# Nanobody replacements against glutathione-specific gamma-glutamylcyclotransferase

The target is a chordate glutathione-specific gamma-glutamylcyclotransferase, an enzyme that breaks down glutathione. The site combines a helical stretch with neighbouring loops.

Target sequence: MWIFGYGSLIWSVDFPYQKKMTGHIKGFSRRFWQGSIRYRGNPAKPGRVVTLVKDPEDCVWGVAYQLPEKNLDGILEHLAFRENIYHKESVPFYPVDPSTQPFGVMVHVSVKNENNPHYLGPASLEDMSHQIVQSSGCAGRNSEYVYKLAEFMRTEAPDKQDDQLYNLERMVREREANHTE

Starting nanobody: EVQLLESGGGLVQAGDSLRLSCAASGRNVSRYVFGWFRQAPGKEREFVAAIIWIIGTTYYADSVKGRFTISRDNAKNTVYLQMNSLKPEDTAIYYCAAVDPFFVAAILQAEYVDYWGQGTQVTVSS

In silico complex, binder last:
Amino acid sequence: MWIFGYGSLIWSVDFPYQKKMTGHIKGFSRRFWQGSIRYRGNPAKPGRVVTLVKDPEDCVWGVAYQLPEKNLDGILEHLAFRENIYHKESVPFYPVDPSTQPFGVMVHVSVKNENNPHYLGPASLEDMSHQIVQSSGCAGRNSEYVYKLAEFMRTEAPDKQDDQLYNLERMVREREANHTE
Amino acid sequence: EVQLLESGGGLVQAGDSLRLSCAASGRNVSRYVFGWFRQAPGKEREFVAAIIWIIGTTYYADSVKGRFTISRDNAKNTVYLQMNSLKPEDTAIYYCAAVDPFFVAAILQAEYVDYWGQGTQVTVSS
């Protein structure tokens, strides 16, 4: 079984895995539309983290992890607790290594209804950057989340244009410089 | 709704070993990250060790790596801290901790701990 990380799963892996591969999935866009009230924010100042939205003309870069068989049930239960406000989809994954054929991966996508009270949905980059600079949780500052994701994209997918991510990063960095000074 | 009861503290000599126990009771114990913190006189509580119950992944503060081992017993709903090669600077009240979020980052910071035990004193004489 393979899972696909497109947010904090790219750098924050607390479960064992046998293999990992960088690549992308098609038909989605990455959006900072999921609220975070513990890891990257708190209930008074919720943060913003990523989810996927359907977009047939776009793709999302990330990391696929092969889960070990022996501990699979425990790992899946741990992930279910970690991702309890998401639903699961199976989608084709396209490795960066062209000698590896596409294969199925499980992705977590935010539920868009009353069962996910922290789904925030769209907002302007101005409003999102303002919110992100003010938010911090047990995993650290929400701005750090944005910076880590942008660095992954620069390192692993330099040819992918992701103007929303890079513009958000720029605005967050500008606000954070003014906020601390 | 988790309750934590520590035991096994006491007075020991430098170089000795000691094992602390934390009995966990309540609903869905397996969903939590469990850990140990300690508080020396005049200091803030500091992280010692953590375990993700269901998958067994462990974490340690640098000051205790190689000397302390955290483990759990599923049948007894108990978390253990085996402390070897004890030093006088290990003298502290040791607290069992549990965090509802499944992410280790929360257990590493005392302010995000959801449930605390009452604490058990460990005194290491030179």

Residues are numbered sequentially along each chain, not by an antibody scheme, and CDR1 to CDR3 are the nanobody's binding loops. All structures and binding effects here are computed, not measured in a laboratory.

## Pro101Glu

Q: How does Pro101Glu, in CDR3, compare with the starting design?

A: It is predicted to bind worse. Neither design has a reliable placement on the target, so contacts cannot explain the difference.

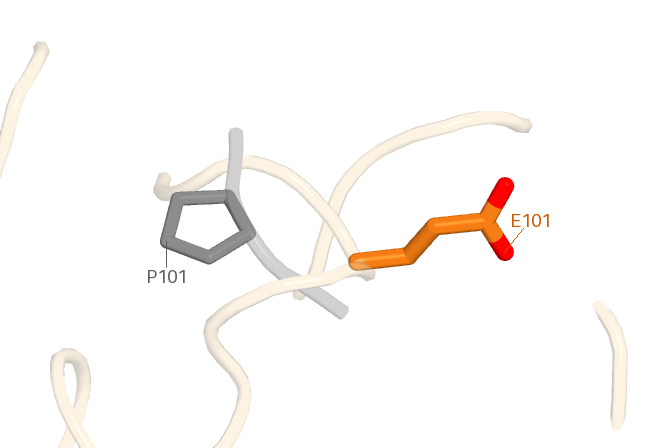
Pro101Glu, with the old binder overlaid on the new pose and no target residue near enough to draw (close-ups show old side chains gray, new ones orange and target residues blue). The close-ups each come from a single predicted structure, whose polar contacts are dashed; the text counts only contacts that most of the models share.

## Ala106Met

Q: What does Ala106Met do in CDR3?

A: Computed binding goes down. The placement stays uncertain, leaving no contacts to interpret, and the start remains the running best.

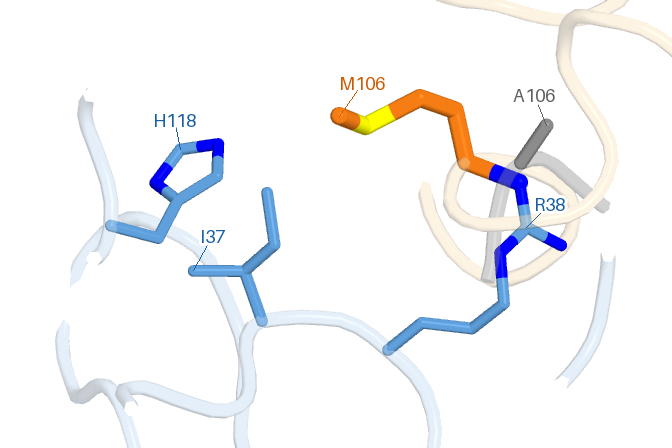
Ala106Met, old binder overlaid on the new pose, with target Ile37, Arg38 and His118.

## Pro101Gly and Ala105Glu

Q: What happens when CDR3 takes Pro101Gly and Ala105Glu together?

A: The variant is predicted to bind far better and becomes the running best. A defined pose emerges, with Glu105 hydrogen-bonding to target Ser12 and resting against Tyr39, Cys138 and Ala139. Gly101 makes no consistent contact. Glutamate may anchor a loop that glycine frees, but neither replacement can be credited alone.

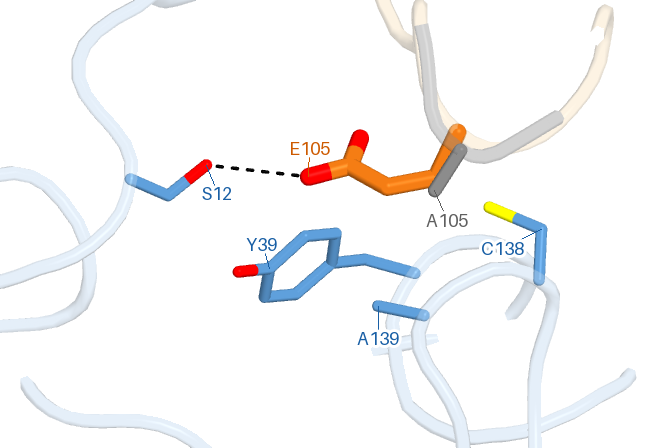
Ala105Glu with target Ser12, Tyr39, Cys138 and Ala139.

## Val104Ile

Q: Does Val104Ile, in CDR3, change anything?

A: Computed binding is about the same, so valine stays. Either side chain only grazes target Asp14, suggesting the added carbon has little to grip. Binder Glu105 loses contact with target Tyr39.

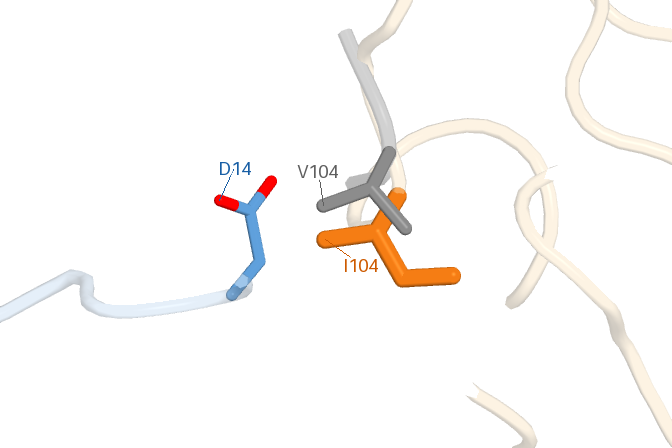
Val104Ile with target Asp14.

## Phe103Ile

Q: How does Phe103Ile fare in CDR3?

A: It is predicted to impair binding. Phenylalanine lies against target Arg38, Tyr39 and Cys138; isoleucine misses Cys138, and binder Phe102 leaves target Arg82. A short, branched side chain may fit this surface less well.

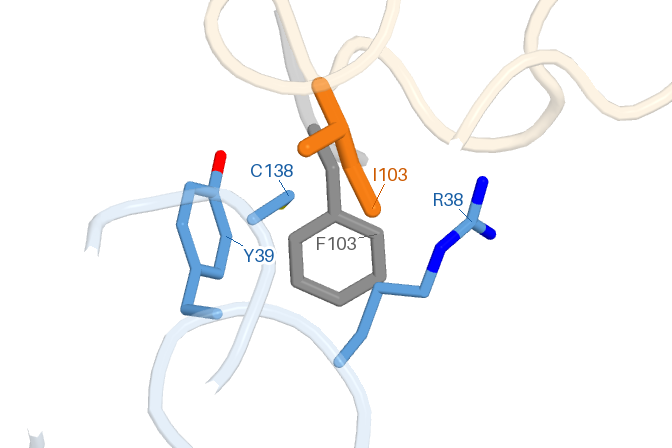
Phe103Ile with target Arg38, Tyr39 and Cys138.

## Ala106Pro

Q: What follows from Ala106Pro in CDR3?

A: It is expected to reduce affinity. Proline keeps alanine's contact with target Cys138 and adds Arg38 and Tyr39, while binder Phe102 gains a backbone hydrogen bond to His78. However, binder Arg31, Phe102 and Phe103 lose target Phe81, Arg82 and Arg38, respectively. The rigid ring may distort the loop.

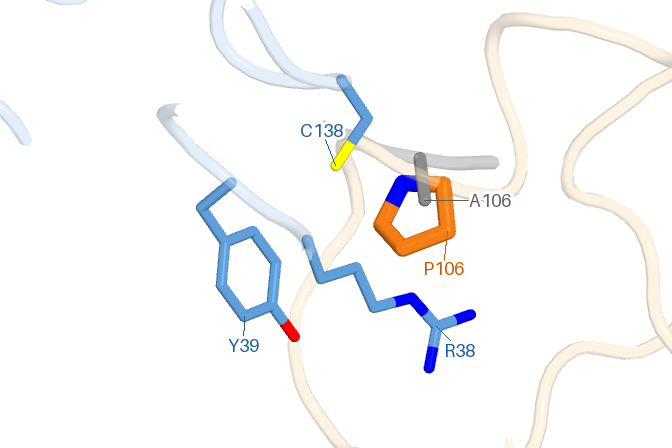
Ala106Pro with target Arg38, Tyr39 and Cys138.

## Phe103Asp

Q: What is the effect of Phe103Asp in CDR3?

A: Computed binding drops sharply, and the pose becomes unreliable. Although target Arg38 offers an opposite charge, small, charged aspartate probably cannot replace the ring's nonpolar contact with Arg38, Tyr39 and Cys138.

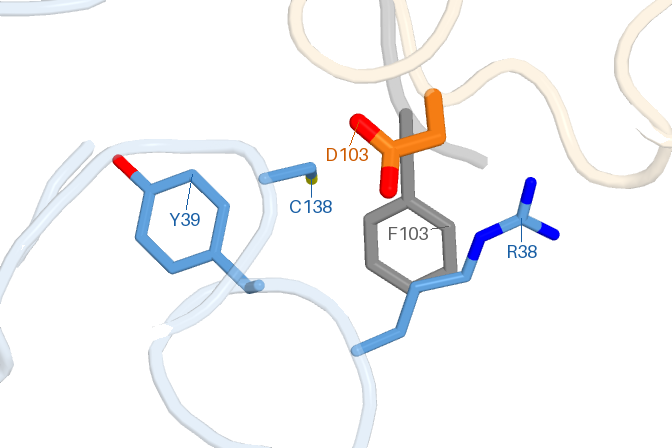
Phe103Asp, overlaid on the earlier design's pose, with target Arg38, Tyr39 and Cys138.

## Thr57Asn and Phe103Leu

Q: How do Thr57Asn in CDR2 and Phe103Leu in CDR3 fare together?

A: The variant is predicted to bind worse. Asn57 preserves threonine's hydrogen bond to the target Asp14 backbone, while Leu103 keeps Arg38 and Tyr39 but loses Cys138. Binder Glu105 also leaves Tyr39, and binder Tyr112 loses its backbone hydrogen bond to Arg38. The replacements' effects cannot be separated.

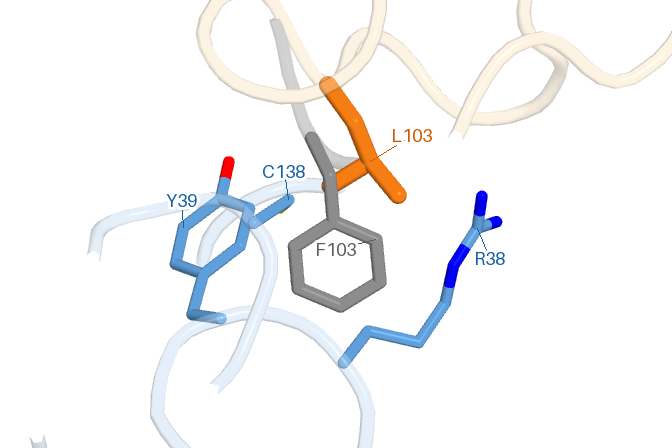
Phe103Leu with target Arg38, Tyr39 and Cys138.

## Phe102Glu and Phe103His

Q: What comes of pairing Phe102Glu with Phe103His in CDR3?

A: The pair is expected to reduce affinity greatly. Phe102 lay against target Phe81 and Arg82, and Phe103 against Arg38, Tyr39 and Cys138; with polar residues at both positions, no dependable pose remains. Lost nonpolar contact is a plausible cause, though either replacement could be responsible.

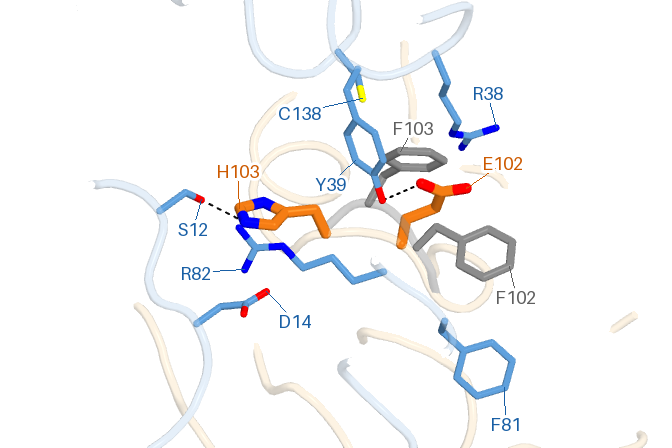
Phe102Glu and Phe103His with target residues including Arg38, Tyr39, Phe81 and Arg82.

## Phe102Gly

Q: What does Phe102Gly do in CDR3?

A: It is predicted to improve binding greatly and is carried into the running best. The ring's contacts with target Phe81 and Arg82 vanish, and glycine merely brushes Asp14 and His78. Contacts do not explain the gain; less bulk or a more flexible backbone may let the loop settle.

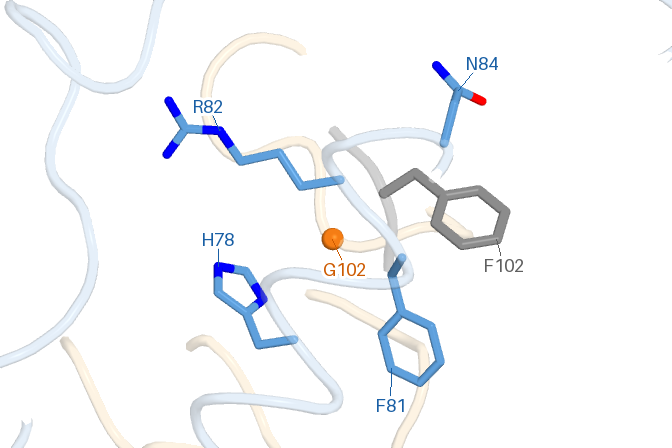
Phe102Gly with target His78, Phe81, Arg82 and Asn84.

## Tyr112Lys

Q: How does Tyr112Lys, in CDR3, compare with the running best?

A: It is predicted to bind far worse. Tyrosine lies against target Gly137 and Cys138 and hydrogen-bonds to the Gly137 backbone, while its own backbone bonds to Arg38. Lysine retains only the Cys138 contact. Binder Asp100 gains a backbone hydrogen bond to Arg38, but binder Glu105 loses Cys138. The flat ring and its hydroxyl probably suit this loop better than a flexible, positive chain.

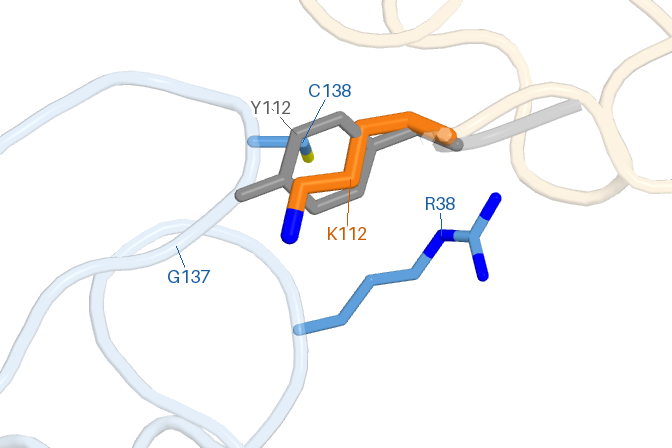
Tyr112Lys with target Arg38, Gly137 and Cys138.

## Phe103Asp and Ala106Phe

Q: What happens with Phe103Asp and Ala106Phe together in CDR3?

A: Computed binding falls steeply. The pose is no longer trustworthy, nor are the former contacts of both positions around target Cys138. Phe103Asp alone was similarly damaging earlier, so Phe106 evidently offers no rescue, but its own effect is unknown.

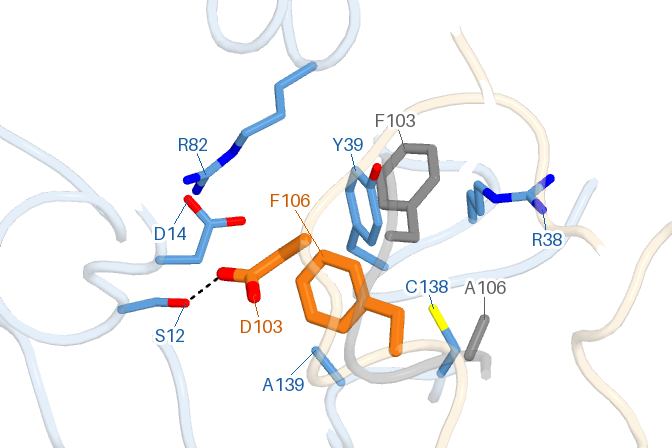
Phe103Asp and Ala106Phe with target residues including Arg38, Tyr39 and Cys138.

## Ser30Gln and Arg31Ala

Q: How does CDR1 respond to Ser30Gln with Arg31Ala?

A: The pair is predicted to impair binding. Position 30 still skims target Glu77 and Phe81, and position 31 still meets Phe81, so the contacts give no clear reason. Alanine may cover that ring less fully than arginine, but neither replacement is tested alone.

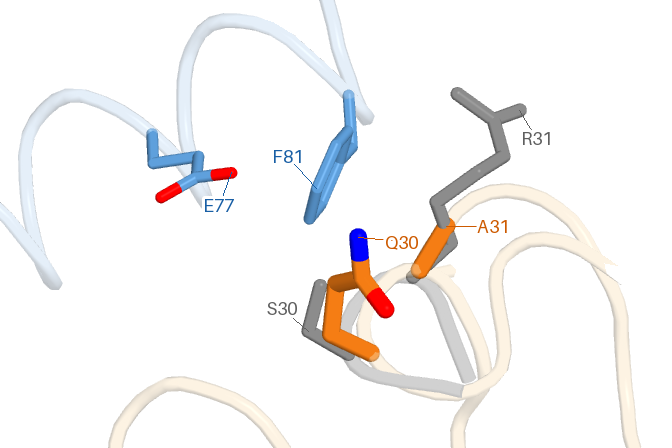
Ser30Gln and Arg31Ala with target Glu77 and Phe81.

## Phe103Met

Q: What does Phe103Met do in CDR3?

A: Predicted binding is essentially unchanged, and phenylalanine stays. Methionine keeps target Arg38 and Tyr39 but loses Cys138, as isoleucine did, so that loss alone seems not to explain isoleucine's result. A long, flexible side chain may substitute better for the ring, although this variant also carries Gly102.

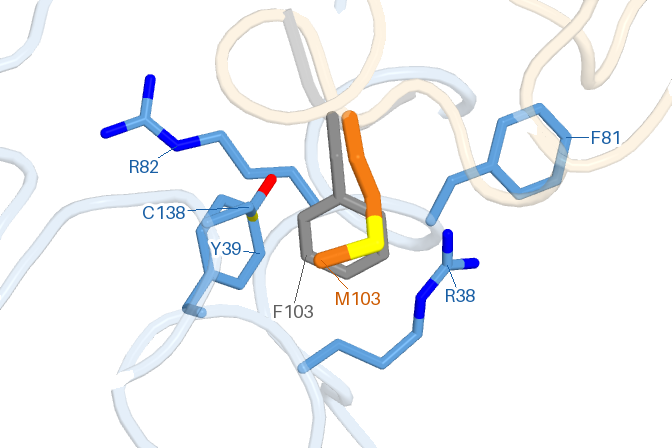
Phe103Met with target Arg38, Tyr39, Phe81, Arg82 and Cys138.

## Gly101Lys

Q: How does Gly101Lys fare in CDR3?

A: Computed binding goes down. Glycine lightly touches target Phe81 and Arg82; lysine leans on Phe81 and makes a backbone hydrogen bond to Tyr39. Binder Asp100 gains a backbone hydrogen bond to target Arg38, but binder Phe103 trades Cys138 for Arg82, and binder Glu105 loses Tyr39. The added side chain may push its neighbours out of position.

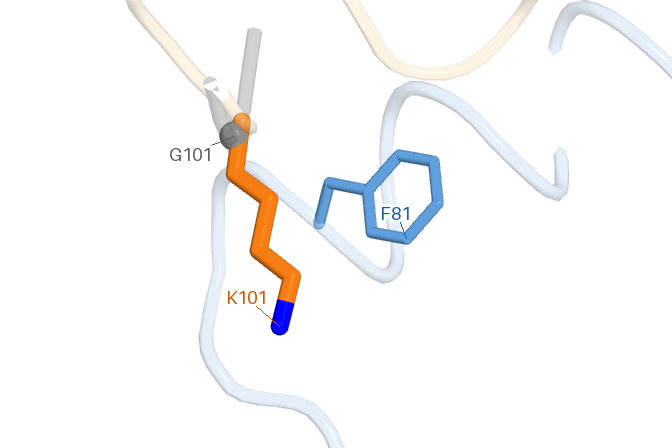
Gly101Lys with target Phe81.

## Ile54Phe

Q: What is the effect of Ile54Phe in CDR2?

A: It is expected to reduce affinity. Phenylalanine keeps isoleucine's backbone hydrogen bond to target Asn71 and its contacts with Gly74, Glu77 and His78, and also reaches Phe81. Contacts do not explain the decline, though the ring may be too bulky against the helix.

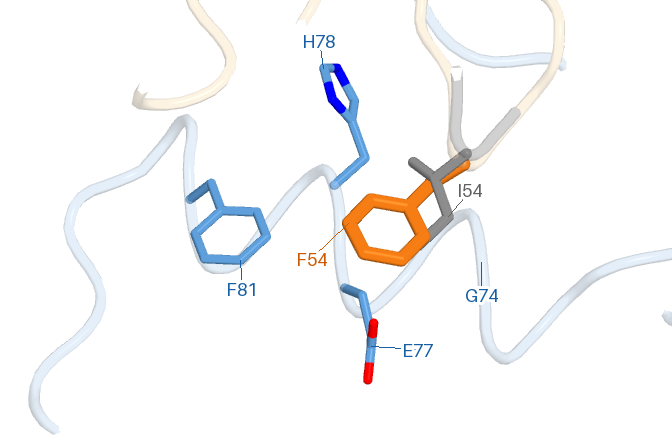
Ile54Phe with target Gly74, Glu77, His78 and Phe81.

## The overall best design

The best design carries Pro101Gly, Phe102Gly and Ala105Glu. It is predicted to bind far better than the start, with moderate confidence in the modelled interface.

Final sequence: EVQLLESGGGLVQAGDSLRLSCAASGRNVSRYVFGWFRQAPGKEREFVAAIIWIIGTTYYADSVKGRFTISRDNAKNTVYLQMNSLKPEDTAIYYCAAVDGGFVEAILQAEYVDYWGQGTQVTVSS

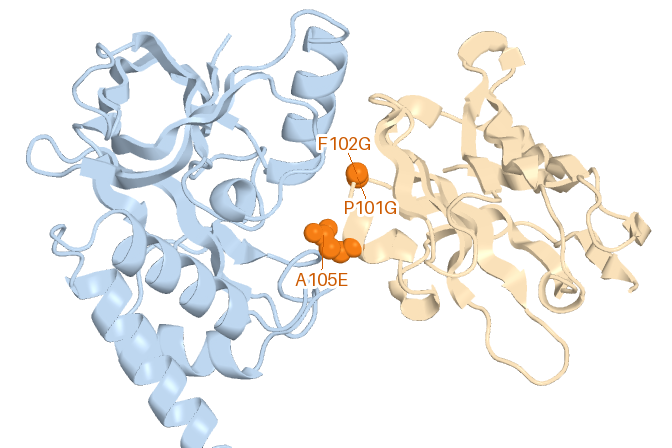
The final complex, with the target pale blue, the binder pale orange and side chains that differ from the start as orange spheres.

## What this target wants from a binder

Against the target's loops, the predictions favor a large nonpolar side chain, phenylalanine or methionine, at binder position 103 beside target Arg38 and Tyr39, and tyrosine at 112 beside Gly137 and Cys138. They also favor glycines at 101 and 102, alanine at 106, and glutamate at 105 reaching target Ser12, though Glu105 is never tested alone. Binder Gln109 hydrogen-bonds to the target Cys138 backbone and binder Asp114 forms a salt bridge with target Arg38; neither is varied.

Along the target's helical stretch, the modelled interface uses binder Ile52, Ile54 and Ile55 around target His78, and binder Arg31 against target Phe81. Nearby, binder Thr57 hydrogen-bonds to the target Asp14 backbone.

The predictions argue against aspartate or isoleucine at binder position 103, lysine at 101 or 112, proline at 106, and phenylalanine at 54 or 102. Extra contacts do not guarantee better computed binding, and removing a side chain can raise it.